# Side-chain swaps in a minibinder against a DJ-1/PfpI domain-containing protein

A lone tryptophan marked one end of the binding site, beside an exposed strand and across from a pair of glutamates. It belonged to the target, a DJ-1/PfpI domain-containing protein from Euteleostomi, shown here as what may be a single domain.

Target sequence: MAGKRALVILAKGAEEMETVIPVDVMRRAGIAVTVAGLAGKEPVQCSRDVMICPDSSLEDARKQVWF

Starting minibinder, 79 residues: SPQVKTVEVNGKTYRVTYRIENGEVLTIRIDTEDGTPVLTAVLRKENGVLPALIILVEDDENGENAMKIAFEMIEEFLQ

A model of the two together, with the target as the first chain:
């Protein structure tokens, strides 16, 4: 578990549970998870109108993480 | 059934194992030639419009090359 990293890409219309549950499970397991907004760092309107704040934009996440 | 291919990026060779389920879920595993795990990605296409995508990277040294392979495959899958 130590040293693993995950990138979860979040786009408008995403399913809230399919986004948040894997993030929660992976973080509980000690995986370093970045939630990256596909269109930027602004809050994302998901399929059931829940607004989710990404950790960063995808563009910035790719620059910050070894990519 | 999983499919396997070999892809070269920046002079390095990778083994890519992938599966497409019902045209809706793409699963990708990328390993180095000698079997070291590098990347796992899962993408669910919902009605062709908005993907749910999780990428797990296990090897920082090869992560950039593997990410390039994975995004190219994801772009093709989404067309």
């Amino acid at each position: 578990m130590a040293g693993k990293r995950a990138l979860v890409i979040l786009a408008k219309g995403a399913e809230e549970m399919e986004t948040v549950i894997p993030v929660d499970v992976m973080r509980r397991a000690g995986i370093a998870v970045t939630v990256a907004g596909l269109a930027g760092k602004e809050p994302v309107q998901c399929s059931r109108d829940v607004m989710i704040c990404p950790d960063s934009s995808l563009e910035d996440a790719r620059k910050q993480v070894w990519f | 059934s999983p499919q396997v291919k070999t892809v070269e990026v920046n002079g390095k060779t990778y083994r890519v194992t992938y599966r497409i389920e019902n045209g809706e879920v793409l699963t990708i595993r990328i390993d180095t030639e000698d079997g070291t795990p590098v990347l796992t990605a899962v993408l669910r296409k919902e009605n062709g419009v908005l993907p749910a995508l999780i990428i797990l990277v296990e090897d920082d040294e090869n992560g950039e090359n593997a990410m390039k392979i994975a995004f190219e495959m994801i772009e093709e899958f989404l067309q």

All structures and outcomes here were computed, and none was confirmed by experiment.

In the starting model, the binder's fifth strand paired with the target, with binder L53, I55 and V57 making backbone hydrogen bonds to target I9, L7 and R5. The binder's helix lay against target R62, W66 and F67, and its fourth strand faced target E15 and E18. Each step applied one or more swaps to the running best, beginning with this design.

Step 1. R44H against the running best was a tie in predicted binding. R44, on the binder's fourth strand, had formed a salt bridge with target E18. Histidine, shorter and mostly uncharged, only grazed that glutamate, which suggested that the bridge contributed little in this design. The swap was not kept.

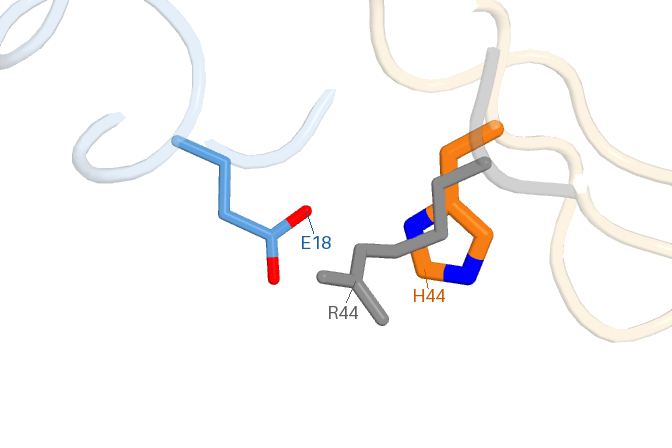
R44H beside target E18, with the old side chain in gray, the new one in orange and the target in blue. These views use one predicted model apiece and draw its polar contacts as dashes; the text follows the consensus of the predictions, so the two can differ.

Step 2. As I read the prediction, F71R made little difference to binding. F71, on the binder's helix, had rested against target I9 and R62. Arginine put a positive charge near that same R62, and binder V57 and M67 lost their packing against target W66. These changes looked unfavorable and did not explain the tie. F71 stayed.

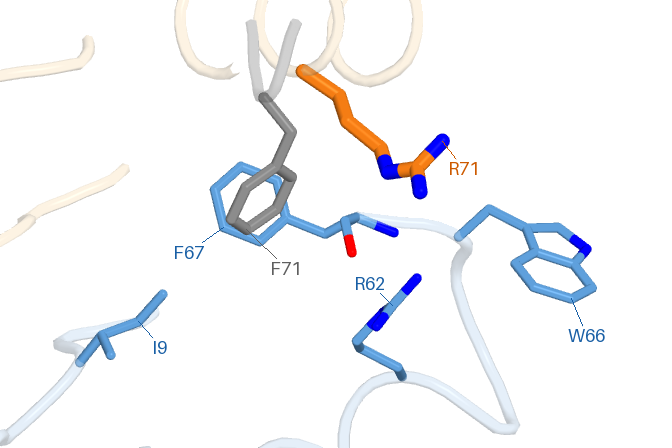
F71R among target I9, R62, W66 and F67.

Step 3. After R44Y, predicted binding stayed put. Tyrosine gave up the salt bridge to target E18 and found no lasting partner, while binder E58 came to lie against target K4. The starting design again tolerated losing this charge, and it remained the running best.

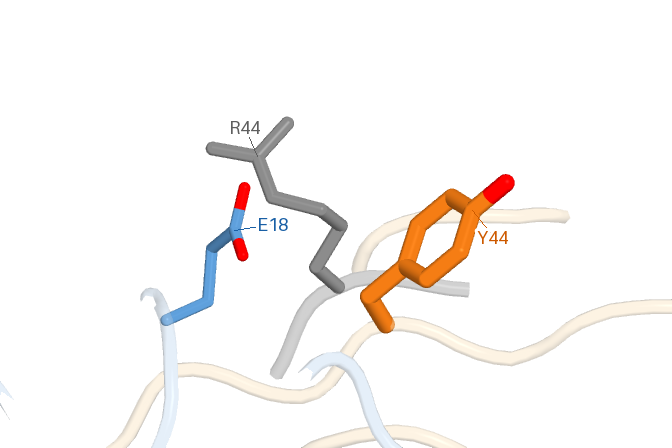
R44Y with target E18.

Step 4. With E46K in place, the binder outperformed the running best in predicted binding. E46, on the binder's fourth strand, had held a negative charge close to target E15. Lysine turned that likely repulsion into a salt bridge, a plausible source of the gain and a reason to inspect any interface for like charges. E46K was carried forward.

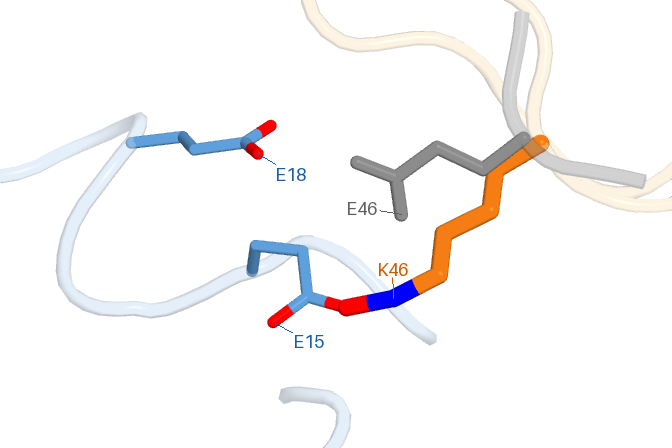
E46K near target E15 and E18.

Step 5. E75Q against the running best came out even in modelled binding. Neither glutamate nor glutamine at this position on the binder's helix made a steady contact with the target, so removing the charge probably had little to act on. The swap was set aside.

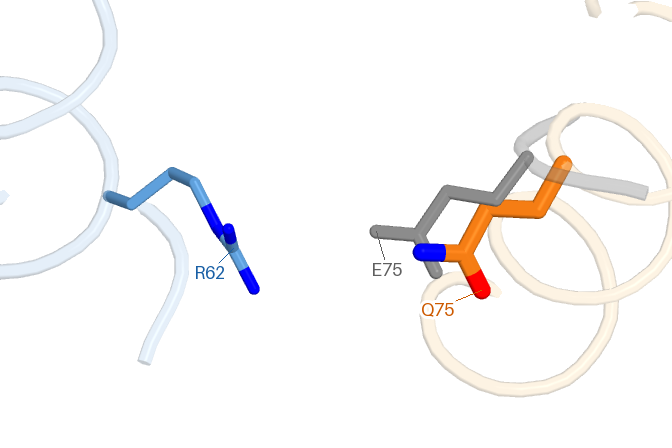
E75Q with target R62.

Step 6. In my reading, I54V+I55G was a loss for predicted binding. On the binder's fifth strand, I54 had nestled against target V8, P22 and M26, and I55 had bonded to the backbone of target L7. Valine merely brushed target L7, and glycine hardly reached target R5. The binder shifted, separating its L53 from target I9 and breaking the salt bridge from its D60 to target R5. Reduced hydrophobic bulk or glycine's flexibility could have been responsible, and both swaps were dropped.

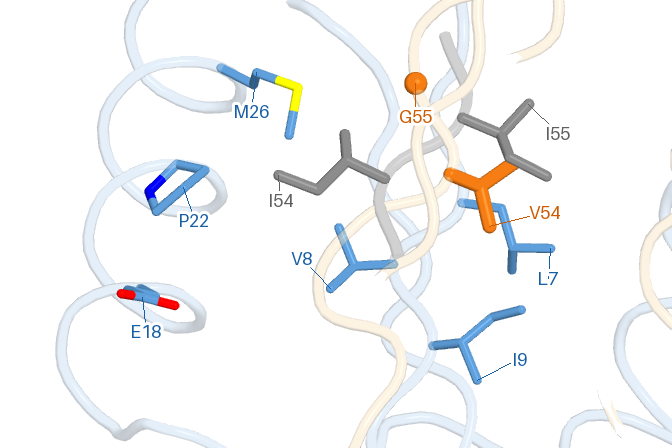
I54V+I55G among target L7, V8, I9, P22 and M26.

Step 7. After V49Q+F71Y, predicted binding went up. Position 49, on the binder's fifth strand, had no stable target contact before or after. On the helix, the ring at binder position 71 traded target I9 for target R62 and F67. Tyrosine keeps an aromatic face and adds a hydroxyl that may suit a partly polar setting, but neither swap was tried alone, so the credit could not be assigned. Both were carried forward.

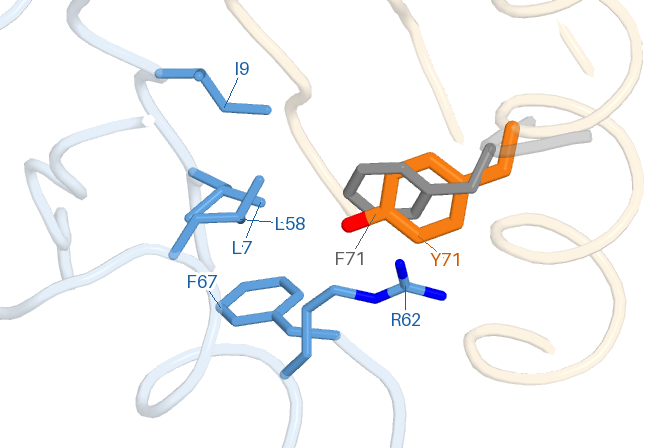
F71Y among target L7, I9, L58, R62 and F67.

Step 8. With P51K in place, the binder was predicted to outperform the running best by a wide margin. Proline, on the binder's fifth strand, had only skimmed target I9 and A11. Lysine hydrogen-bonded to the backbone of target G13, paired its own backbone with that of target E15, and packed against E15 too. Binder Q49 settled onto target G13 and binder A52 onto target E18, although binder K46 lost its bridge to E15. Proline lacks a backbone amide hydrogen, so replacing it may have extended the pairing, while lysine's side chain seemed to suit the acidic surroundings. P51K joined the running best.

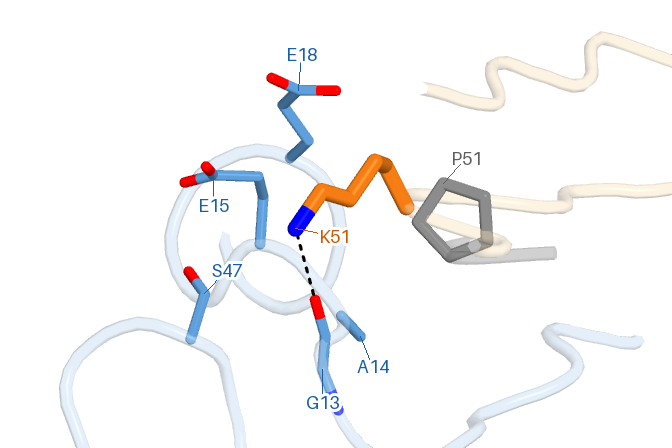
P51K beside target G13, A14, E15 and E18.

Step 9. I55L against the running best was a draw in computed binding. Leucine preserved the fifth strand's backbone bond to target L7 and added packing against target L7 and I9. The extra contact brought no clear benefit, perhaps because isoleucine already supplied similar hydrophobic bulk. Binder I55 was retained.

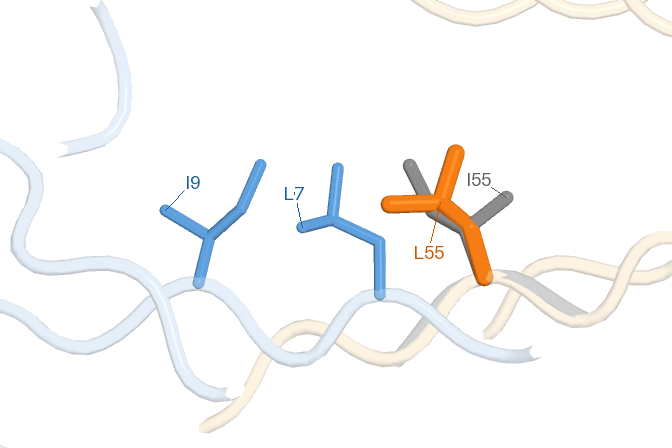
I55L beside target L7 and I9.

Step 10. As I saw it, A52N+D60N was a setback for predicted binding. A52, on the binder's fifth strand, had fitted against target E18, whereas asparagine only grazed target I9, E18 and T19. On the binder's helix, N60 gave up the salt bridge to target R5 and scarcely met target W66. Binder D59 gained contacts with target G3 and R5, but binder K51 lost its backbone bond to target E15. Crowding at position 52 or the missing charge at 60 could have mattered. Neither swap was kept.

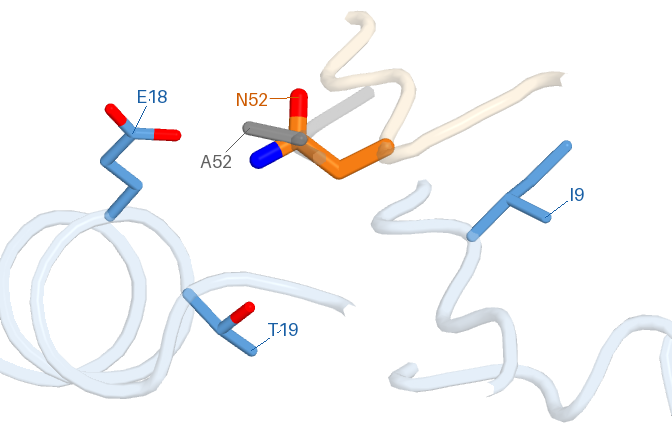
A52N near target I9, E18 and T19.

Step 11. After R44P, predicted binding fell sharply. The salt bridge to target E18 disappeared, as did the packing of binder Q49 and L50 against target G13 and A11, and binder K51's backbone bond to target E15. Histidine and tyrosine had shed the bridge harmlessly, so proline probably did further damage by distorting the fourth strand. Those swaps were made in an earlier design, however, and the bridge might since have become more important. R44 stayed.

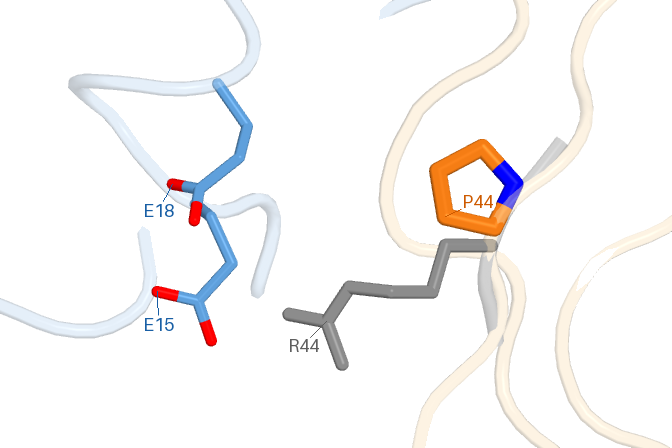
R44P with target E15 and E18.

Step 12. With R44K+K51R in place, the binder fell far short of the running best in predicted binding. Binder K44 maintained the salt bridge to target E18. Binder R51, though, lost lysine's hydrogen bonds and only brushed target K12, G13 and A14, while its neighbors came away from target G13, A11 and E18. The contacts hinted that positive charge alone was insufficient at position 51, although the pair did not isolate that swap. Both were discarded.

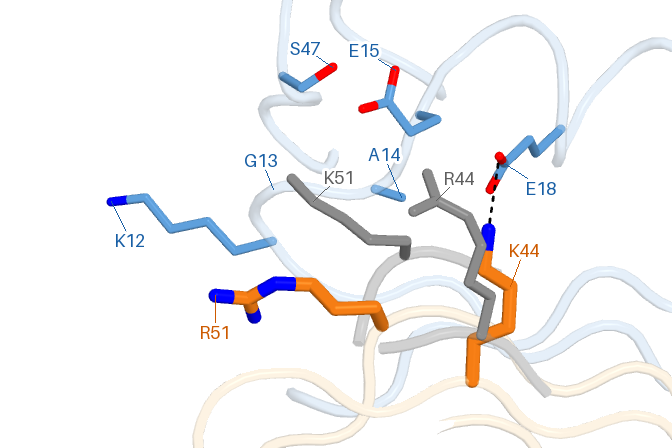
R44K+K51R near target K12, G13, A14, E15 and E18.

Step 13. For I55W+E58R against the running best, the predicted advantage lay heavily with the running best. Binder W55 retained the backbone bond to target L7 and packed against it. In the loop after the strand, binder E58 had formed a salt bridge with target K4, which the like-charged arginine hardly touched. Binder V57 also parted from target W66, and binder A52 from target E18. The charge reversal, the bulky ring or both may have unsettled the strand, and neither was adopted.

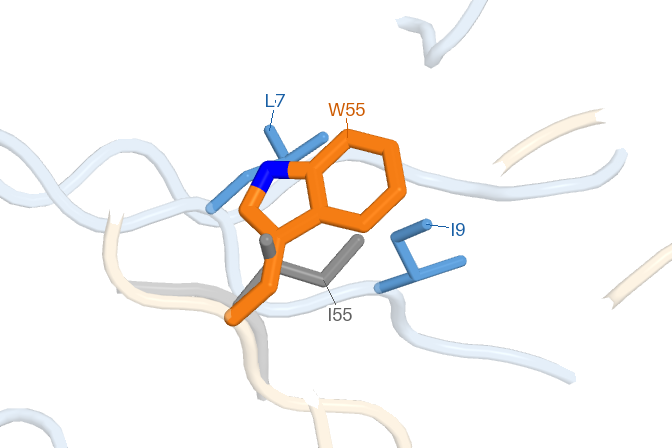
I55W beside target L7 and I9.

Step 14. To my eye, Q49M+K51L was a large loss for modelled binding. Binder M49 gave up glutamine's contact with target G13. Binder L51 made only glancing contact with target K12, G13 and A14, without lysine's hydrogen bonds, and the distant bridge from binder D60 to target R5 also broke. Leucine has the amide hydrogen that proline lacks, so a free amide seemed insufficient here, at least alongside M49. The pair was rejected.

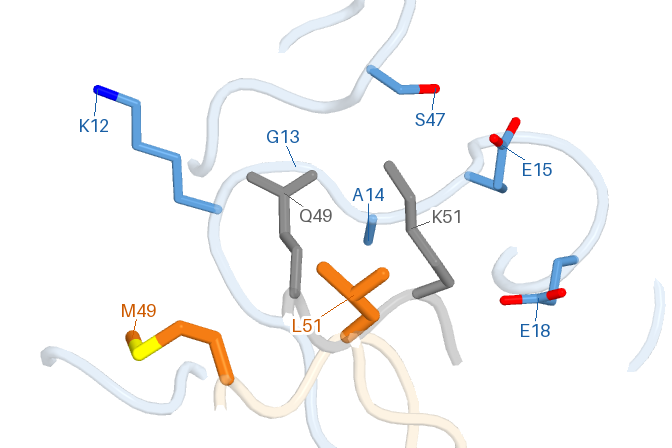
Q49M+K51L near target K12, G13, A14 and E15.

Step 15. After L53Y+I54F, expected binding went down. Binder Y53 kept both the backbone bond and the packing with target I9. Binder F54 still met target V8 but no longer P22 or M26, and binder Q49 and A52 lost their packing too. A flat ring may have fitted this hydrophobic patch less well than branched isoleucine, though tyrosine could have shared the blame. The running best was unchanged.

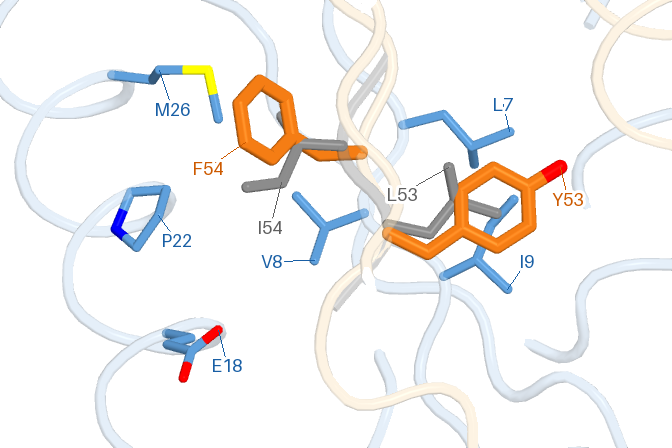
L53Y+I54F among target V8, I9, P22 and M26.

Step 16. With R44N+D60E in place, the binder was predicted to underperform the running best severely. Binder N44 lost the bridge to target E18, and binder E60, despite keeping its charge, left target R5 to lie against target F67. The binder moved, its A52 now pairing with target I9 and its K51 losing the bonds to target G13 and E15. Removing salt bridges at both ends may have let the strand slide. Neither swap went forward.

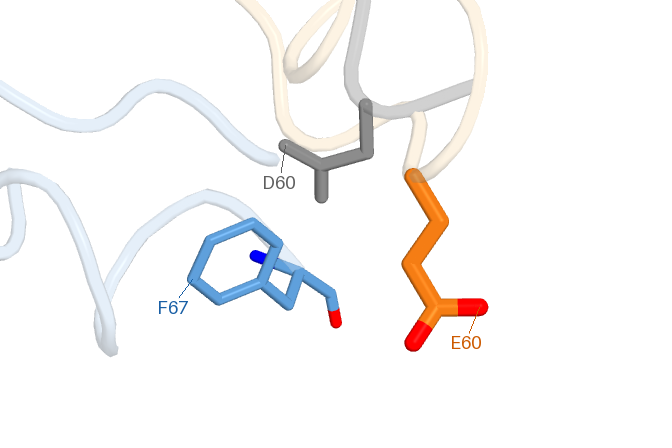
D60E beside target F67, with the old binder laid onto the new pose.

Step 17. K51N+V57W against the running best left the running best far ahead in predicted binding. Binder N51 exchanged lysine's contacts for packing against target A14 and a hydrogen bond to the backbone of target E15. At the strand's other end, binder W57 leaned on target K4, abandoning valine's backbone bond to target R5 and its packing with target W66. The binder shifted, and its A52 replaced L53 as the partner of target I9. This suggested a slipped strand register, which either swap could have caused. Both were dropped.

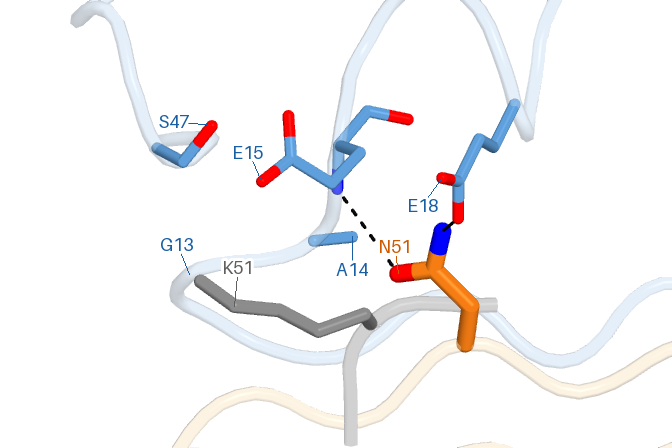
K51N beside target G13, A14, E15 and E18.

Step 18. The way I saw it, Q49E was a non-event for predicted binding. Glutamine at this binder position had rested against target G13, and the similarly sized glutamate touched it only lightly. That contact therefore seemed to contribute little on its own. Q49 stayed.

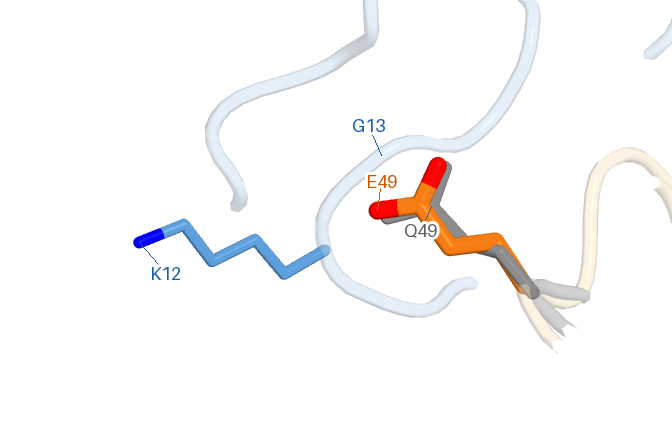
Q49E near target K12 and G13.

The overall best was the design from step 8, carrying E46K+V49Q+P51K+F71Y. It was predicted to bind far better than the start, and its interface was modelled with confidence.

Final sequence: SPQVKTVEVNGKTYRVTYRIENGEVLTIRIDTEDGTPVLTAVLRKKNGQLKALIILVEDDENGENAMKIAYEMIEEFLQ

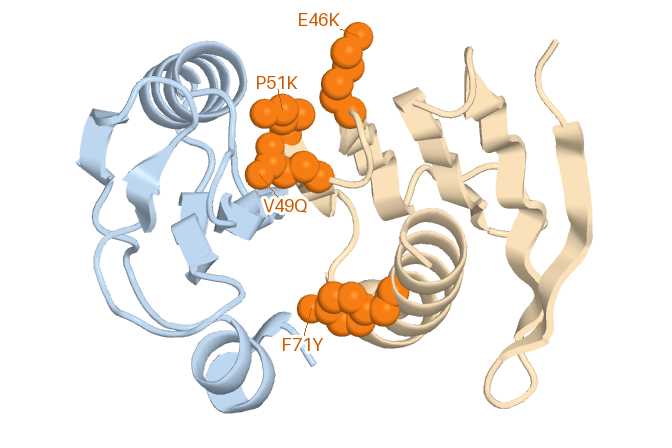
The whole final complex, with the target in pale blue, the binder in pale orange and the side chains that differ from the start as orange spheres.

The predictions favored a binder whose fifth strand stayed in register, with L53, I55 and V57 paired to target I9, L7 and R5. Medium-sized aliphatic side chains suited this stretch: binder I54 covered target V8, P22 and M26, and either isoleucine or leucine served at 55. The clearest single gain came from lysine at binder position 51, engaging target G13 and E15, with the small A52 next door lying against target E18.

Around that core, the favored design matched charges, setting binder R44, E58 and D60 against target E18, K4 and R5. Lysine was preferred to glutamate at binder position 46, although its salt bridge did not persist. Binder E64, M67 and Y71 covered the patch formed by target R62, W66 and F67, with Y71 hydrogen-bonding to the backbone of W66. Binder positions 49 and 75 accepted either glutamine or glutamate.

The predictions argued against proline at binder positions 44 and 51. With less certainty, because these swaps came in pairs, they also disfavored replacing K51, enlarging A52, trimming positions 54 and 55, putting large aromatic rings in the pairing strand, and disturbing the binder's acidic residues at 58 and 60.